Nanobody design against a tetratricopeptide repeat protein

The target is a tetratricopeptide repeat protein from Bacteroidota: MASFERIEQIKTFLEKTPEDAFLNYALAIEYIALNKDDEAKSIFVKLIEVQPDYFATYYHLAKLYEREANDSKAIATYEAGINVTKRLGEKHALSELSAALEELTF

The starting nanobody, numbered sequentially along its chain, is: QVKLEESGGGLVQAGGSLRLSCAASGRTSSLAAAGWFRQTPGKERELVAAILSGESNTHYADSVKGRFTISRDNAKSTVYLQMNSLKPEDTAVYYCAADFFSEPRFYWGPGTQVTVSS

Modelled complex:
Amino acid sequence: MASFERIEQIKTFLEKTPEDAFLNYALAIEYIALNKDDEAKSIFVKLIEVQPDYFATYYHLAKLYEREANDSKAIATYEAGINVTKRLGEKHALSELSAALEELTF
Amino acid sequence: QVKLEESGGGLVQAGGSLRLSCAASGRTSSLAAAGWFRQTPGKERELVAAILSGESNTHYADSVKGRFTISRDNAKSTVYLQMNSLKPEDTAVYYCAADFFSEPRFYWGPGTQVTVSS
């Protein structure tokens, strides 16, 4: 379980570097663990705009769309991540994204 | 449950090198993102280095740029911090943090002590 202490530490780091992609990603992940999906989604959408090659974002954002029953956005998000991981040669991440897409589209 | 454990810390003279490792156990999926933090006694924890998606997307604190290198071995689910040209001000407890695709949670290790003597 994510702790409020970890979130407050990440927020403190972000006071000094509010645009840091790693810290924002870490904050979004902690929000998911607390079931704060809207907060996490907002961060991930911004991260894709700034760092489209950060492929882990696509996986988690697509999972959030699945949880809200928006399968069309989930599929599009998985496909975008698959394209990025293919271009980058990231075999493990490609496998994870592909498996999640297959599970959704059976 | 995923657990992270740091290793490679210890005592080293100024100018020396250490390589920290952060190994994951209990995981069921690939490493997604990772970072190293450190805490100097009496101070707040600080981000030292991070490696985002893909190995080319790295970030370093200004105080360690050019001296420290973060890397990852996805097959071993291990993150490394190569620390060169160590200074006494690098003395701290170093913590790794990482997440994995199947578990939307960052995991934090218990930390490893690095002591740099003058």

All structures and binding effects here are computed predictions, and none is an experimental measurement.

1. What happens with L52I in CDR2 and S102T in CDR3? The candidate scores level with the start, which remains the working design. Binder L52 rests against target A21, F22 and Y54, whereas the branched isoleucine keeps only Y54. Threonine at 102, like serine, just grazes the target. The narrower contact at 52 carries no evident cost.

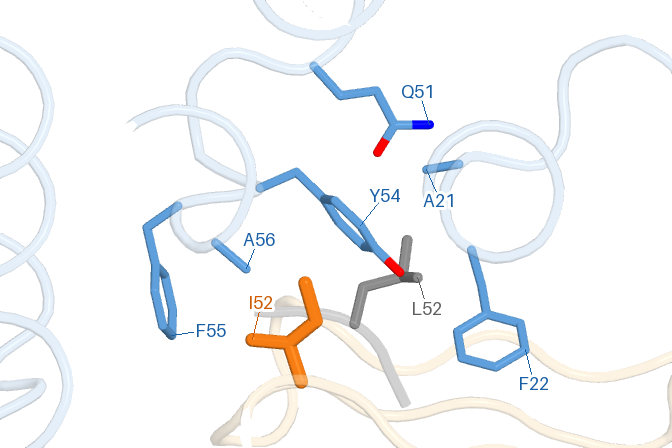
L52I near target A21, F22 and Y54, with the old side chain gray, the new one orange and target residues blue. Only one of the repeated predictions is pictured each time, with dashes for its possible hydrogen bonds; the text goes by what most predictions agree on, which may be fewer bonds.

2. How does L52V fare alongside F101W in CDR3? The prediction is essentially unchanged, and neither is kept. Valine lies against target Y54 and F55, giving up A21 and F22. Tryptophan loses target F55 but retains phenylalanine's other partners, A56, Y59, A93 and E96, so this site appears to tolerate a larger ring.

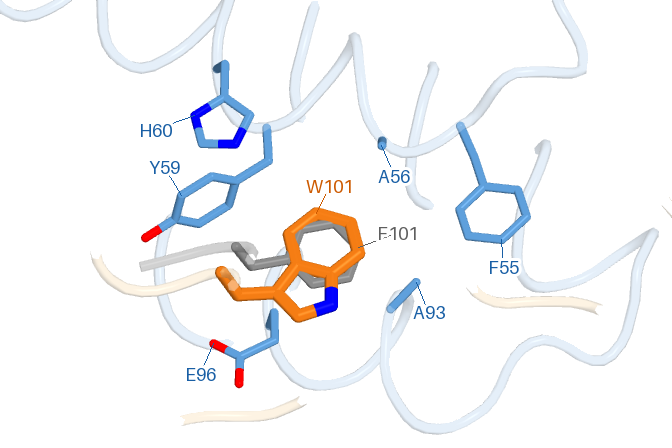
F101W among target F55, A56, Y59, A93 and E96.

3. What about three CDR3 substitutions, F101L, R105T and F106A? They bring a predicted loss and are dropped. Leucine preserves the contacts at 101, and threonine removes a positive charge near target R6, which should do no harm. The likelier cost is at binder 106, where alanine cannot replace a ring nestled against target F22, Y25, A26 and I29.

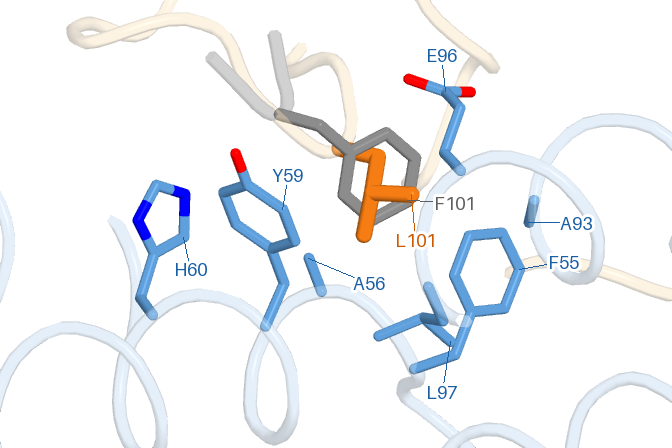
F101L beside target F55, Y59, H60 and E96.

4. Suppose CDR1 takes S30I and G35D while CDR2 takes L52F? This candidate scores far below the working design. Isoleucine meets target H92 but loses serine's backbone hydrogen bond to E96, and the phenylalanine misses target F22. The new aspartate sits near target D20, where two negative charges probably repel, though the damage cannot be assigned to one substitution.

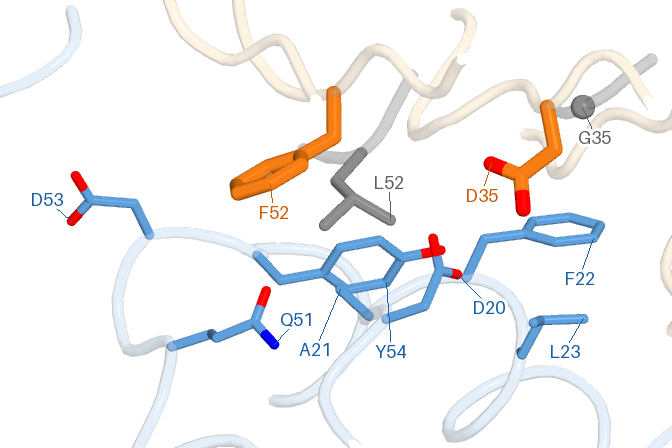
L52F and G35D near target D20, A21, F22 and Y54.

5. Where do E55K in CDR2 and F100N in CDR3 lead? To a predicted loss, so the start stands. Both positions have only marginal contact: lysine skims target D53 instead of E90, and asparagine loses a faint touch on H60. Backbone hydrogen bonds to target E96 and F55 vanish elsewhere while one to H60 appears, leaving the cause unclear.

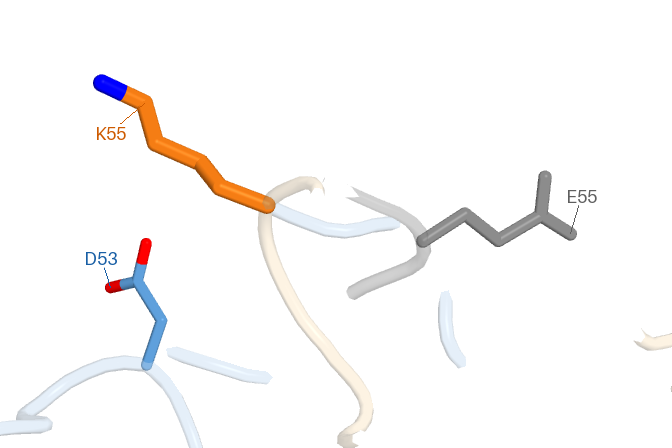
E55K near target D53, with the old binder overlaid on the new pose.

6. How do G54S and N57I, both in CDR2, turn out? The pair gives a predicted gain and becomes the working design. Two barely engaged positions find partners: binder S54 makes a backbone hydrogen bond to target E90, and I57 lays its hydrocarbon side chain against the ring of target Y54. Binder S53 also bonds to E90. Either substitution, or both, could be responsible.

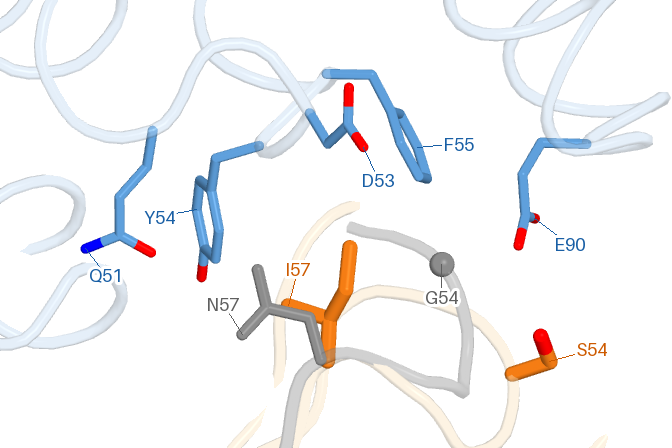
N57I and G54S with target Y54, F55 and E90.

7. What follows from S53G and E55G in CDR2, together with S102T? The candidate scores above the working design, and all three are carried forward. Glycine gives up the hydrogen bond from binder 53 to target E90, but binder S56 now bonds to E90 through backbone and side chain. The glycines may let the loop settle, with one less negative charge nearby. T102 only brushes target Y59 and E96.

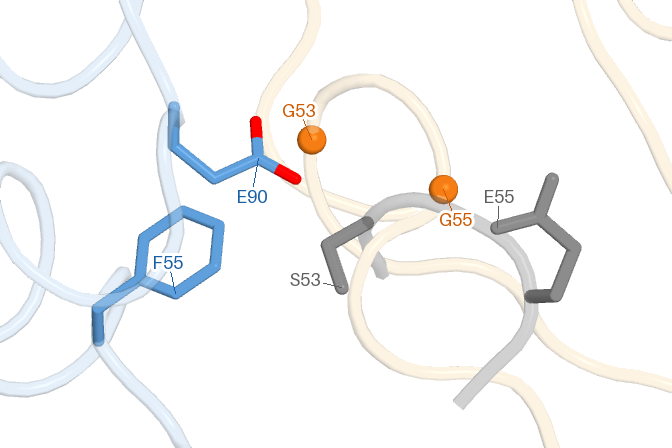
S53G and E55G beside target F55 and E90.

8. Now consider A34W in CDR1, S56Y in CDR2 and F101T in CDR3: what is the effect? A large predicted loss rules them out. No reliable binding arrangement emerges, so the new contacts are unknown. The candidate replaces the serine bonded to target E90, removes the ring lying against Y59 and A93, and adds bulk near F22; any of these might disrupt the fit.

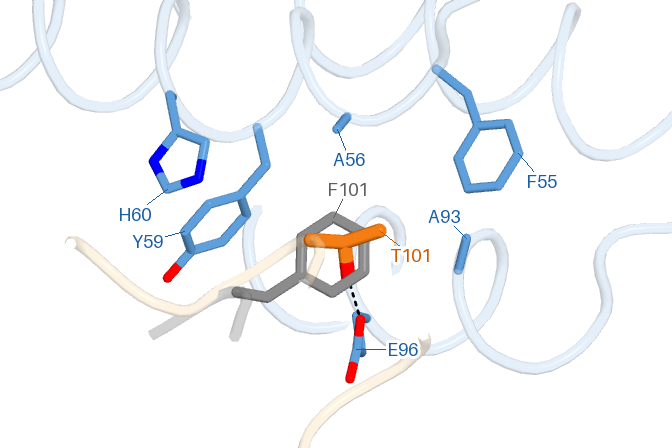
F101T with target A56, Y59, A93 and E96.

9. What do T102Y and R105H do in CDR3? They score below the working design and are discarded. Tyrosine barely reaches target Y59 and histidine barely reaches I29, so neither ring improves on the light contacts it replaces. Binder S30 trades its backbone bond to target E96 for a hydrogen bond to H92. These shifts offer no clear explanation.

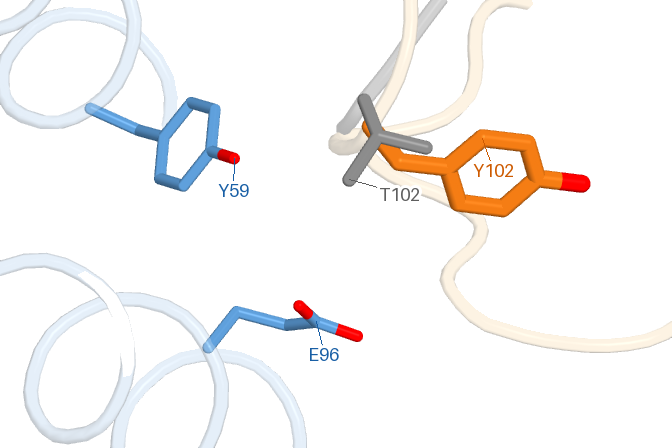
T102Y near target Y59 and E96.

10. And if L52F and G53A in CDR2 are combined with T102M? The predicted loss is large, and the working design stays. Phenylalanine reaches target A21, F22, Y25 and Y54, alanine rests on F55, and methionine finds no lasting partner. Meanwhile binder S54 loses its hydrogen bonds to target E90. The added bulk may displace CDR2, so broader packing need not mean a better design.

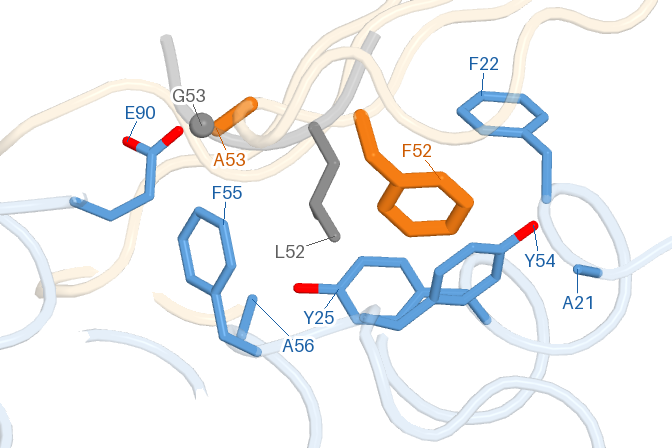
L52F and G53A among target F22, Y25, Y54, F55 and E90.

11. What comes of S30N and A32G in CDR1? A predicted gain, and both join the working design. Where serine bonded to target E96, asparagine lies against H92 and hydrogen-bonds to it. Glycine sheds only slight contacts with target Y25 and A56. Binder F101 also gains target F55 and a backbone bond to H60 while leaving A56, so the benefit may come partly from neighbours resettling.

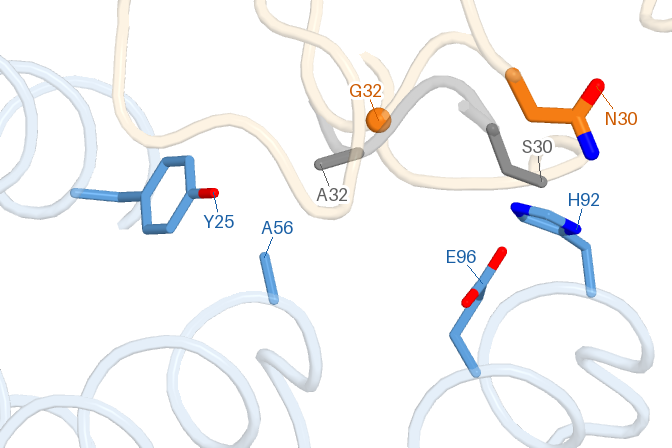
S30N and A32G near target Y25, A56, H92 and E96.

12. How does the design respond to T58I in CDR2 with D99N and F100M in CDR3? It scores above the working design and takes its place. Asparagine keeps aspartate's hydrogen bond and packing with target Y25, while positions 58 and 100 have no stable target contact before or after. Removing a negative charge may suit this acidic target, and binder F101 regains target A56, but the contacts explain little.

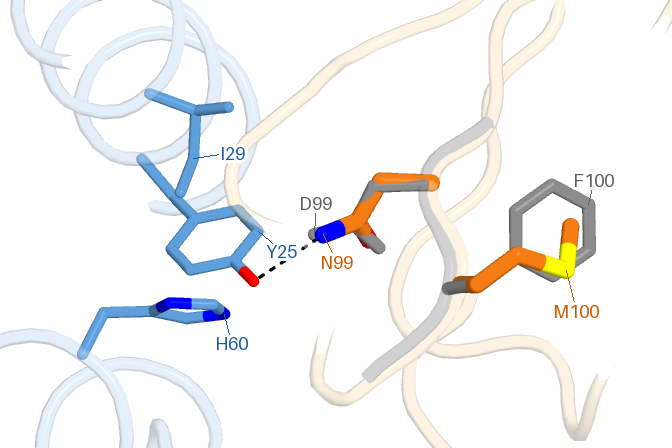
D99N and F100M with target Y25, I29 and H60.

13. What if N30T in CDR1 accompanies S54G in CDR2? The candidate falls far below the working design and is set aside. Threonine hardly touches target H92, against which asparagine packed. Glycine has no hydroxyl to offer the carboxylate of target E90, and the backbone bond there disappears too. Two contact points weaken together, and both may matter.

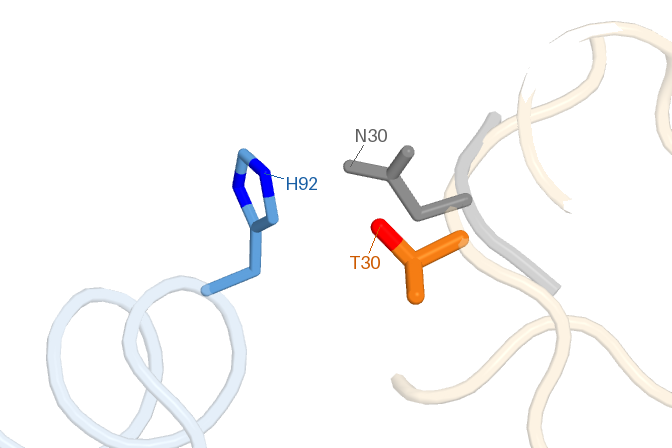
N30T beside target H92.

14. What about S54G with N30I and the CDR3 substitution T102S? Again there is a large predicted loss, and nothing is kept. Isoleucine maintains packing on target H92, and serine at 102 hydrogen-bonds to E96. Yet binder 54 loses its bonds to target E90, and S56 loses its backbone bond there. The shared S54G is the leading suspect, although it is never tested alone.

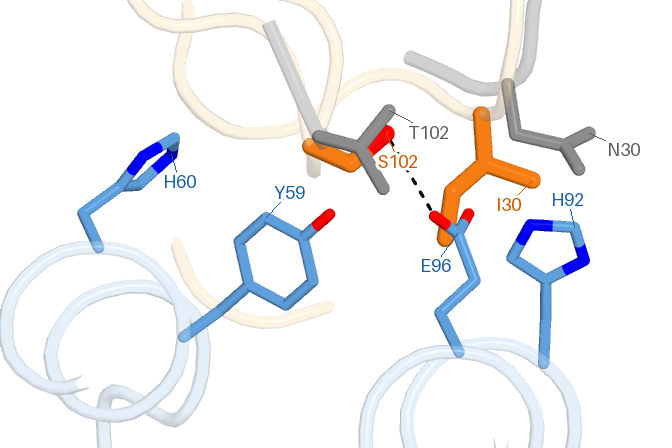
T102S and N30I with target Y59, H92 and E96.

15. How do N99G and F101I fare in CDR3? They score below the working design, which is retained. Glycine forfeits both the hydrogen bond and the packing with target Y25. Isoleucine keeps target H60, A93 and E96 and adds H92, but leaves F55, A56 and Y59. A compact, branched side chain seems unable to span what the phenyl ring covers.

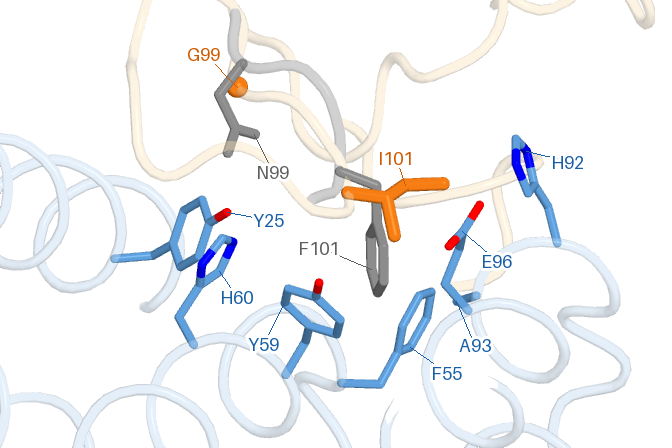
F101I and N99G among target Y25, F55, Y59, H92 and A93.

16. What results from G55F and S56D in CDR2? The pair is rejected with a large predicted loss. Neither new residue holds on to the target, and the hydrogen bonds from binder 56 to target E90 are gone. Aspartate cannot donate a side-chain hydrogen bond as serine does and probably repels the glutamate, while losing glycine may restrict the loop's shape.

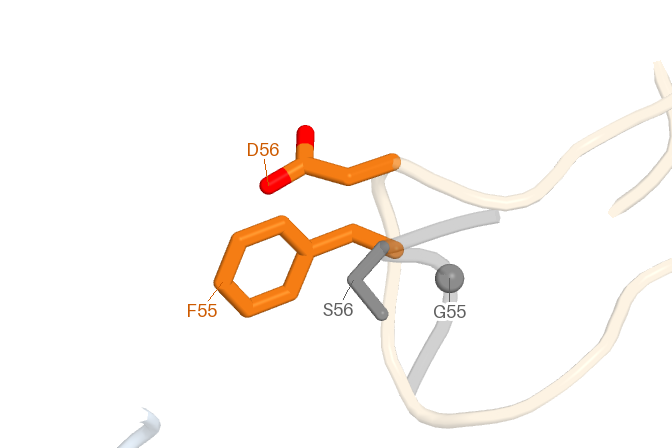
S56D and G55F, with the old binder overlaid on the new pose and no target residue near enough to draw.

17. What is the effect of A33W in CDR1, A50S in CDR2 and F106Y in CDR3? The candidate scores far below the working design and is not adopted. Tryptophan keeps target F22 but loses Y25, and serine lets go of F22. Tyrosine hydrogen-bonds to target E30 and keeps A26, yet abandons F22, Y25 and I29. One polar contact apparently cannot repay this disturbed hydrophobic packing.

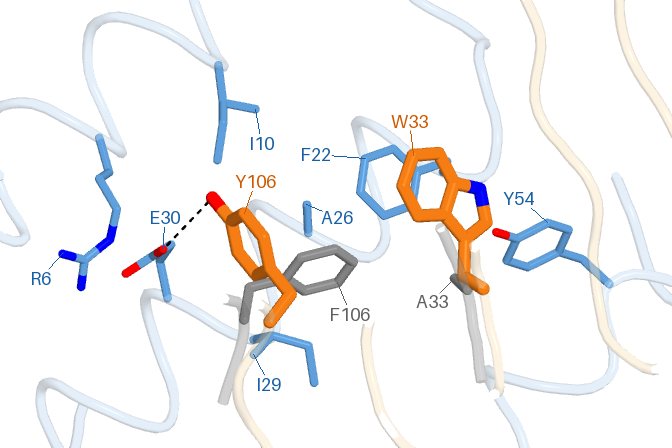
F106Y and A33W near target F22, A26, I29 and E30.

The best design overall is candidate 12, which scores far above the start and has a confidently predicted interface. It carries S30N, A32G, S53G, G54S, E55G, N57I, T58I, D99N, F100M and S102T: QVKLEESGGGLVQAGGSLRLSCAASGRTSNLGAAGWFRQTPGKERELVAAILGSGSIIHYADSVKGRFTISRDNAKSTVYLQMNSLKPEDTAVYYCAANMFTEPRFYWGPGTQVTVSS

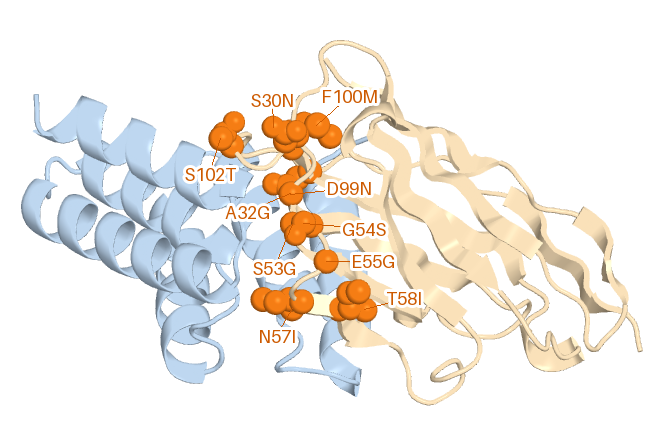
The final complex, with the target pale blue, the binder pale orange and side chains that differ from the start as orange spheres.

What, then, does this target want? The predictions favor hydrophobic cover for its helical surface at F13, F22, L23, Y25, A26 and I29, supplied by binder framework residues F37 and L47, small alanines at 33 and 50, and F106. They favor an aromatic ring at binder 101 against target Y59 and A93, and aliphatic side chains at binder 52 and 57 against target Y54 and F55.

Among polar contacts, they favor serines at binder 54 and 56 bonding to target E90, with glycines at 53 and 55, and asparagines at binder 30 and 99 facing target H92 and Y25. They disfavor acidic residues near target D20 or E90, phenylalanine at binder 52, tryptophan at 33 or 34, and trimming the side chains at 54, 99, 101 or 106. Because every candidate combines substitutions, these single-position preferences remain inferences.